Minibinder design against a YezG family immunity protein

The target was a YezG family immunity protein from Oceanospirillales, possibly a single domain of it.

Target sequence: MDKTIDEVYASIGQQIAGAIKDYWSEAWLFVEFFEDAANFKGEYDSDSERKHYEVPDDVFDDFDVLYEITTEGGSNRWNRAKFTLYPDGKFNIDFQWDQALADEIAANS

Starting binder sequence: MPSEDFDYPKFFLRLPDGEPVIFTLEPDDDSGEVYVFYRDRDGELEIVMDREEVARILKLDILRAFRELLRRIREAR

In silico complex, binder last:
């Protein structure tokens, strides 16, 4: 059985939470995703200090699946995402099409 | 503490044949160097780069940054 979108989100959240070894109040995953390339940056707040965590390799596999699900059947492309996670397991994800990023990549290709 | 200018980005690229490659960057604050770990289907390679050089590459867009890192890997082989 293929993963559902809810299972993909849960996998991403579990990997983020598992990667942070401090006490934390809010965590983020910033994603640039363009064609076959991705860049991941992980950040979290701990006692009002912004810190970085090392993004697990398997997060890319989850985002590969997520992209297929979220773009299926339409022209709802995105090249940026922000996944926000709270310690109680609640999360939010924002997708964005950044035209300036797309133009810069095209101009320099 | 200089933390804002330098992250631990993880780059993932799919080659034309569908094979993934991964770059993982690990800075060494004591030496001013960055360990660049490259992994593909055939194995792993590590190179060492200056922090300033890595910072310059990371200011490029995602595809140009990949091309620069791949070039450095090919030179090391």
């Amino acid at each position: 059985m293929d993963k559902t979108i809810d299972e993909v989100y849960a996998s991403i959240g579990q990997q983020i939470a598992g990667a942070i070894k401090d006490y934390w109040s809010e965590a983020w995953l910033f994603v640039e995703f363009f064609e076959d390339a991705a860049n991941f940056k992980g950040e979290y707040d701990s006692d009002s200090e912004r810190k970085h965590y090392e993004v697990p390799d398997d997060v890319f596999d989850d985002f590969d699946v997520l992209y297929e699900i979220t773009t299926e059947g339409g022209s709802n492309r995105w090249n940026r995402a922000k996944f926000t996670l709270y310690p109680d397991g609640k999360f939010n994800i924002d997708f964005q099409w950044d035209q300036a990023l797309a133009d810069e990549i095209a101009a320099n290709s | 503490m200089p933390s804002e200018d330098f992250d631990y980005p993880k780059f993932f690229l799919r080659l034309p044949d569908g094979e993934p490659v991964i770059f993982t960057l690990e800075p060494d604050d004591d030496s001013g160097e960055v360990y660049v770990f490259y992994r593909d289907r055939d194995g792993e390679l590590e190179i060492v780069m200056d922090r300033e050089e890595v910072a310059r590459i990371l200011k490029l867009d995602i595809l140009r940054a990949f091309r620069e890192l791949l070039r450095r890997i090919r030179e090391a082989r």

All structures and binding effects here were computed rather than measured, and could be mistaken.

Step 1 was F11P/R39L, which, per the model, probably lowered affinity for the target. The replacements fell in the binder's first and third strands. Neither the start nor the variant could be placed reliably on the target, so contacts offered no explanation. The start remained the running best.

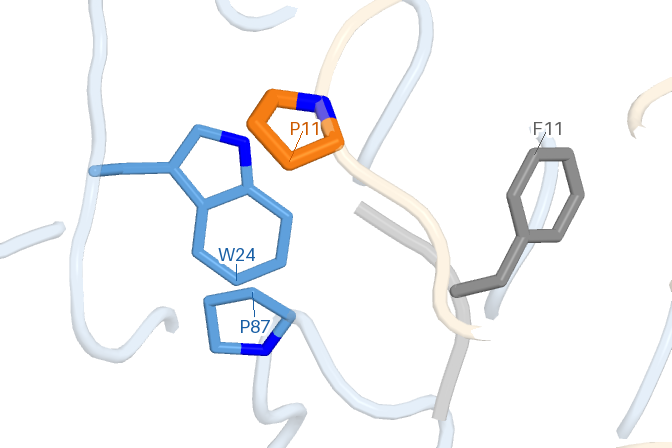
F11P near target Trp24 and Pro87, with the old binder laid onto the new pose, the old side chain gray, the new one orange and target residues blue. Here and below, any dashes link polar atoms that lie close in one sampled model; the text counts only contacts that most of the models share.

After step 2, P20V/I62P, the predicted interface was far more stable, and this variant became the running best. The binder now had a credible pose, with Val20 in its second strand against target Phe60, and Pro62 in its second helix against target Phe34 and Leu101. Both covered hydrophobic surface, and removing a proline may also have helped the strand, but neither replacement was tested alone.

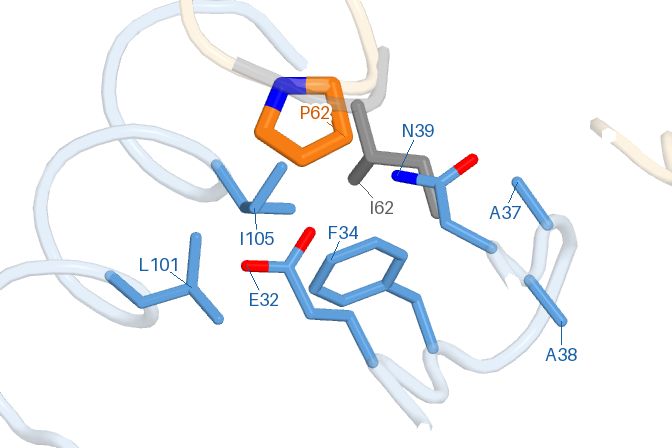
I62P among target residues including Phe34, Leu101 and Ile105.

Step 3, P9R/R67H, had no expected effect on affinity and was not kept. In the first strand, binder Pro9 had rested on target Asn39, whereas Arg9 lay against target Lys41, bringing two positive charges together. Binder His67 lost the hydrogen bond from Arg67 to the backbone of target Asn108. New packing, including binder Tyr8 on target His52, may have offset these costs.

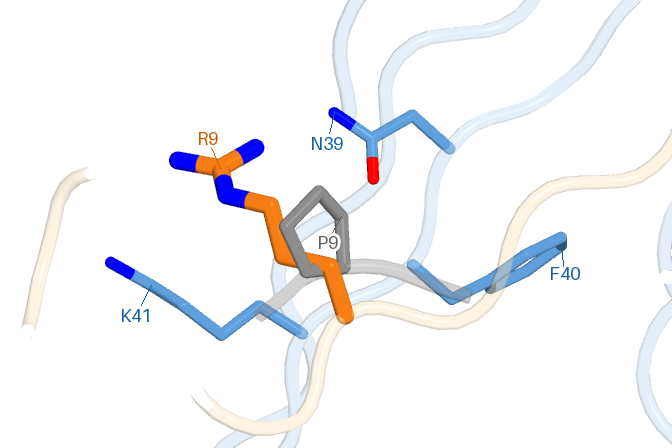
P9R beside target Asn39, Phe40 and Lys41.

In step 4, the P9Y/K10R variant performed worse in the predictions than the running best and was dropped. Binder Tyr9 leaned on target Lys41 instead of Asn39. Binder Arg10 retained the lysine's backbone pairing with target Phe40, hydrogen bond to the Val55 backbone and salt bridges with Glu54 and Asp57, and added some packing. The contacts did not account for the decline.

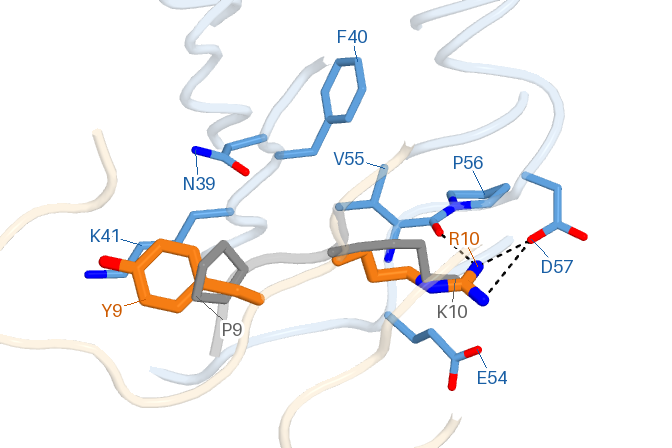
P9Y and K10R with target Asn39 to Lys41 and Glu54 to Asp57.

Step 5, F12N/R39E/D61L, probably lowered affinity sharply, according to the model, and was discarded. No reliable pose remained. Binder Phe12 had paired with the backbone of target Ala38 and packed against Phe40, Asp57 and Phe60. Binder Arg39 had formed a salt bridge with target Asp57, and binder Asp61 a hydrogen bond with target Asn108. A polar residue in an aromatic patch and an acid facing an acid were both plausible causes, but could not be separated.

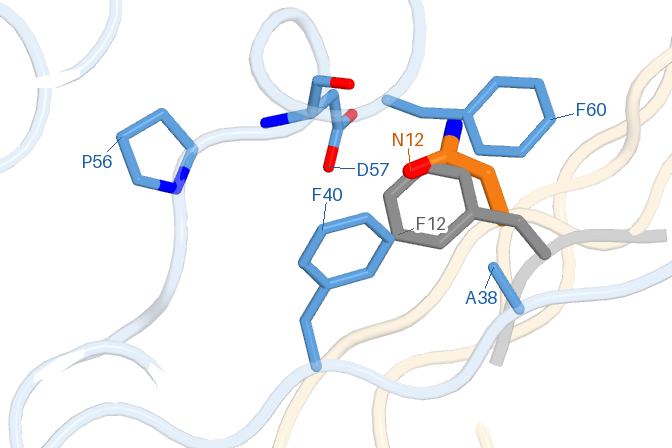
F12N near target Ala38, Phe40 and Phe60, with the variant laid onto the earlier design's pose.

The modelled interface after step 6, I22G/R64Y, was much less stable, and this variant was also dropped. Binder Ile22, in the second strand, had lain against target Asp57, and binder Arg64, in the second helix, had hydrogen-bonded to target Asn108. The variant had no dependable pose. Glycine may have weakened the binder's sheet, or tyrosine may have fitted poorly beside Asn108.

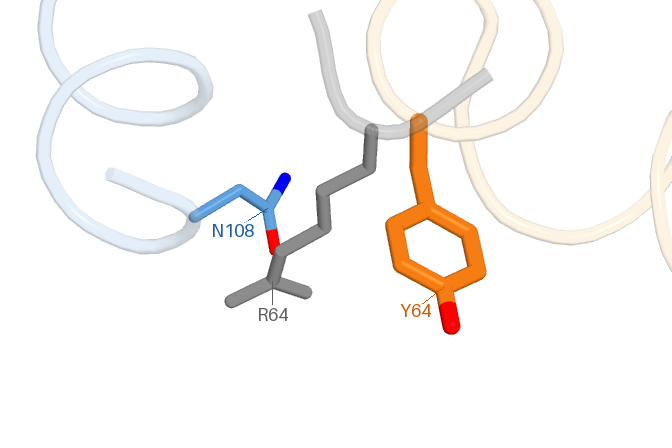
R64Y beside target Asn108.

Step 7, F12A, had a beneficial predicted effect on affinity and became the running best. Binder Ala12 kept the backbone bond to target Ala38 and still touched Phe60, while giving up Phe40 and Asp57. Binder Pro62 lost target Leu101, but binder Tyr8 gained target Phe30, Glu32 and Asn39. The smaller side chain may have let the strand and the preceding loop seat better. The large ring was evidently dispensable here.

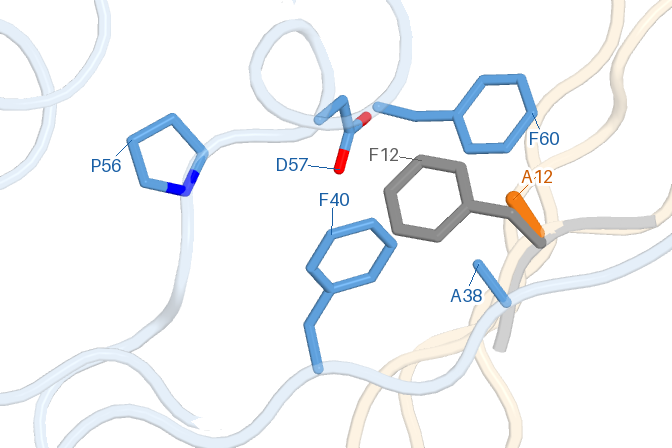
F12A with target Ala38, Phe40, Asp57 and Phe60.

In step 8, the P9V variant was predicted to perform far worse than the running best and was not kept. Binder Pro9 had by then settled against target Lys41, whereas Val9 only grazed Phe40. Binder Tyr8 left target Phe30, Glu32 and Asn39 for Glu54, and binder Asp7 moved onto target His52. Valine usually suits strands, but here it seemed to displace the neighbouring loop.

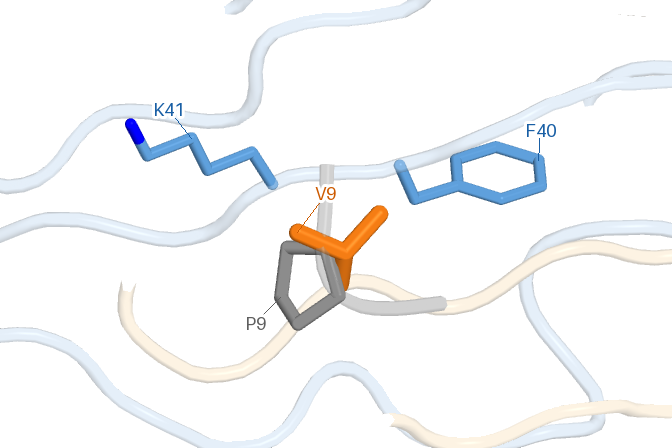
P9V beside target Phe40 and Lys41.

Per the model, step 9, P2D/P9D/V20A, probably boosted affinity, and all three replacements were carried forward. Binder Asp9 formed a salt bridge with target Lys41 and a backbone hydrogen bond with Phe40. In the preceding loop, binder Asp5 bonded to target His52, and the backbone of binder Phe6 to target Lys41. Binder Ala20 still touched target Phe60, position 2 remained without lasting contact, and binder Phe66 lost target Ala37. Asp9 was the likeliest contributor, though it was not isolated, and the earlier tolerance of Arg9 suggested that charge was only part of the reason.

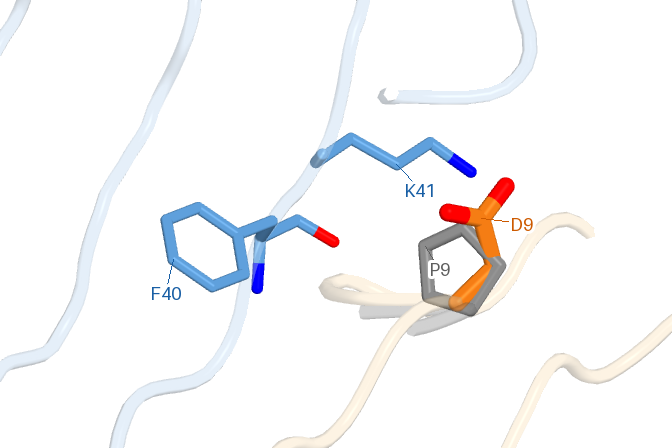
P9D beside target Phe40 and Lys41.

After step 10, D9V/D29P, the interface was plausibly less stable in the model, so the running best stayed. Binder Val9 lost both the salt bridge with target Lys41 and the backbone bond with Phe40, and binder Asp5 and Phe6 lost their new hydrogen bonds. Binder position 29, in a loop, had no steady contact as either residue, which pointed toward the valine.

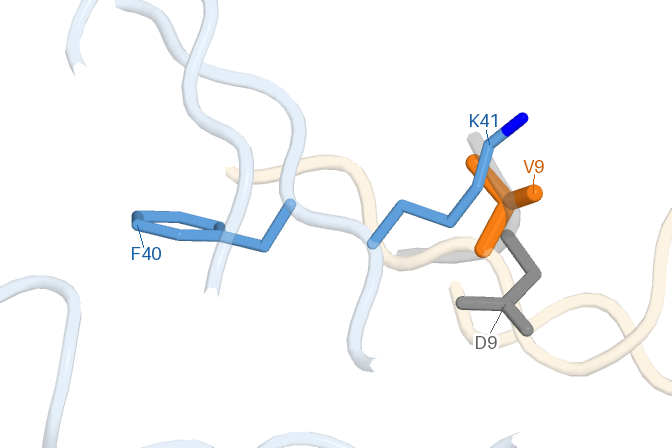
D9V beside target Phe40 and Lys41.

The expected effect of step 11, M1S/K10M, on affinity was beneficial, and both replacements were kept. Binder Met10 gave up the lysine's salt bridges with target Glu54 and Asp57 and its bond to the Val55 backbone. It preserved the pairing with Phe40 and spread its packing from Phe40 and Val55 onto Pro56 and Asp57. Binder position 1 made no lasting contact either way. The site therefore seemed to reward nonpolar packing more than exposed salt bridges, which compete with water.

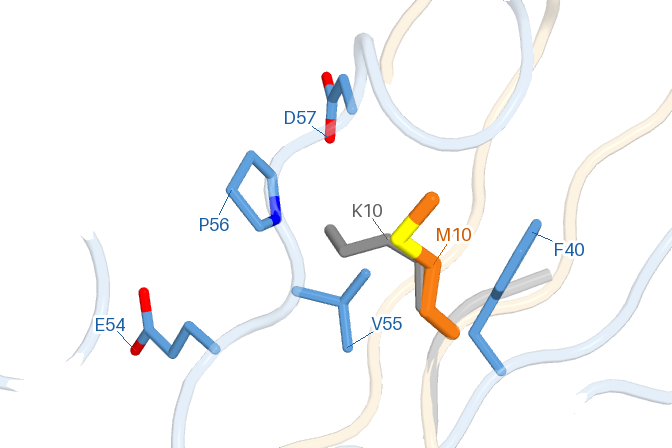
K10M among target Phe40 and Glu54 to Asp57.

In step 12, the D9V/L63R variant fell far below the running best in the predictions and was discarded. Binder Val9 again lost the bonds to target Phe40 and Lys41, and binder Tyr8 slipped off target Phe30 and Val31. In the second helix, binder Arg63 exchanged the leucine's packing on target Phe34 and Ile105 for salt bridges with Glu35 and Asp36.

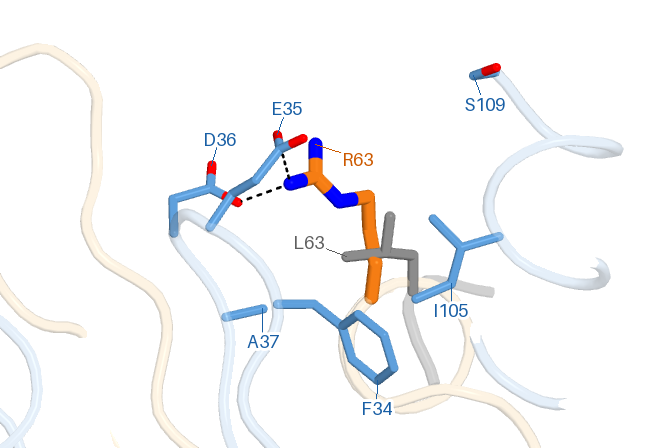
L63R with target Phe34, Glu35, Asp36 and Ile105.

Step 13, L63R alone, probably did not alter affinity, per the model, and was not kept. Binder Arg63 formed a salt bridge with target Asp36, apparently making up for the lost packing on Phe34 and Ile105. This implicated D9V as the main cause of the large drop in step 12.

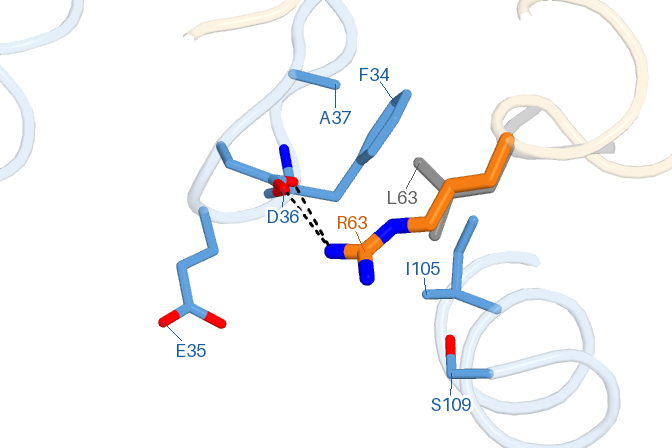
L63R near target Phe34, Asp36 and Ile105.

The computed interface after step 14, Y8G/M10K, was far less stable, and the variant was dropped. Binder Tyr8 had packed against target Phe30, Val31, Glu32, Asn39 and Phe40 and hydrogen-bonded to Arg80, whereas Gly8 merely brushed Tyr53. Binder Lys10 restored the salt bridges with target Glu54 and Asp57, but binder Asp9 lost its pairing with target Phe40. Losing the ring probably did much of the damage, although the return to lysine may have contributed.

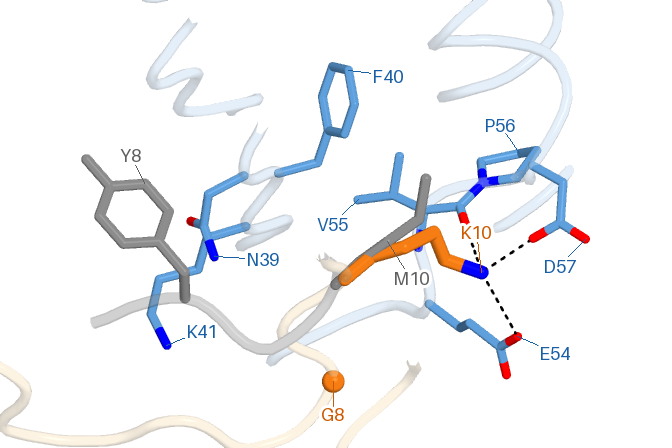
Y8G and M10K with target Asn39 to Lys41 and Glu54 to Asp57.

Step 15, D7A/E26R, had a beneficial predicted effect on affinity and became the running best. In the second strand, binder Glu26 had sat near the like charge of target Glu54, and Arg26 turned this into a salt bridge. Binder Thr24 and Arg39 regained packing on target Glu54 and Asp57, respectively. Binder position 7 scarcely reached target Lys41 as either residue, making the charge reversal the more likely source of the gain.

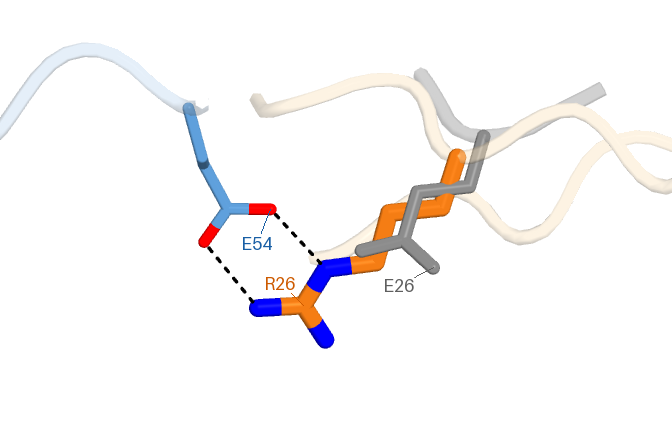
E26R beside target Glu54.

In step 16, the E33L/D61E/L63R variant was predicted to perform on par with the running best and was not kept. Binder position 33, in the third strand, had no steady contact before or after. Binder Glu61 added target Ile105 to the aspartate's contacts with Glu104 and Asn108. Binder Arg63 lost target Ser109 but stayed on Phe34 and Ile105 and formed salt bridges with Glu35 and Asp36. The added contacts brought no net gain.

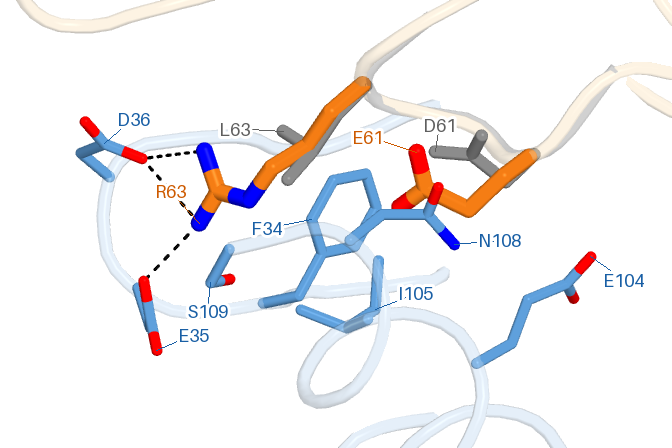
D61E and L63R with target Phe34 to Asp36, Glu104, Ile105 and Asn108.

The best design overall came from step 15 and carried M1S/P2D/D7A/P9D/K10M/F12A/P20A/E26R/I62P. It had a confidently modelled interface and was predicted to bind far better than the start.

Final binder sequence: SDSEDFAYDMFALRLPDGEAVIFTLRPDDDSGEVYVFYRDRDGELEIVMDREEVARILKLDPLRAFRELLRRIREAR

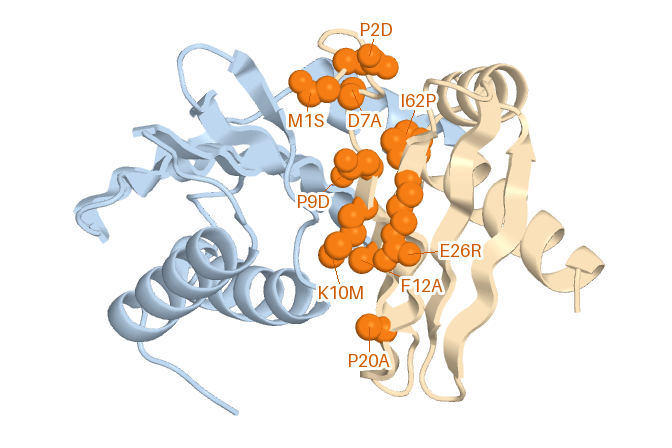
The final complex, with the target pale blue, the binder pale orange and side chains that differ from the start as orange spheres.

Overall, the predictions favored a binder whose first strand paired with the target's backbone at Asp36, Ala38 and Phe40. Along that stretch, they favored an aromatic ring at binder position 8 reaching target Phe30 and Arg80, aspartate at 9 facing target Lys41, and a flexible nonpolar chain at 10 over target Phe40, Val55 and Pro56. Small nonpolar residues at binder positions 12 and 20 sufficed against target Phe60.

Around this core, the favored design answered the target's acids with arginines: binder Arg14 at target Asp61 and Asp64, Arg26 at Glu54, and Arg39 at Asp57. Its second helix set Pro62 and Leu63 on target Phe34 and Ile105, and Arg64 on target Asn108, with arginine equally acceptable at binder position 63. The clearest thing to avoid was valine at binder position 9. On the weaker evidence of combined replacements, the predictions also disfavored glycine at binder positions 8 and 22, and acids at 26 and 39 facing target Glu54 and Asp57.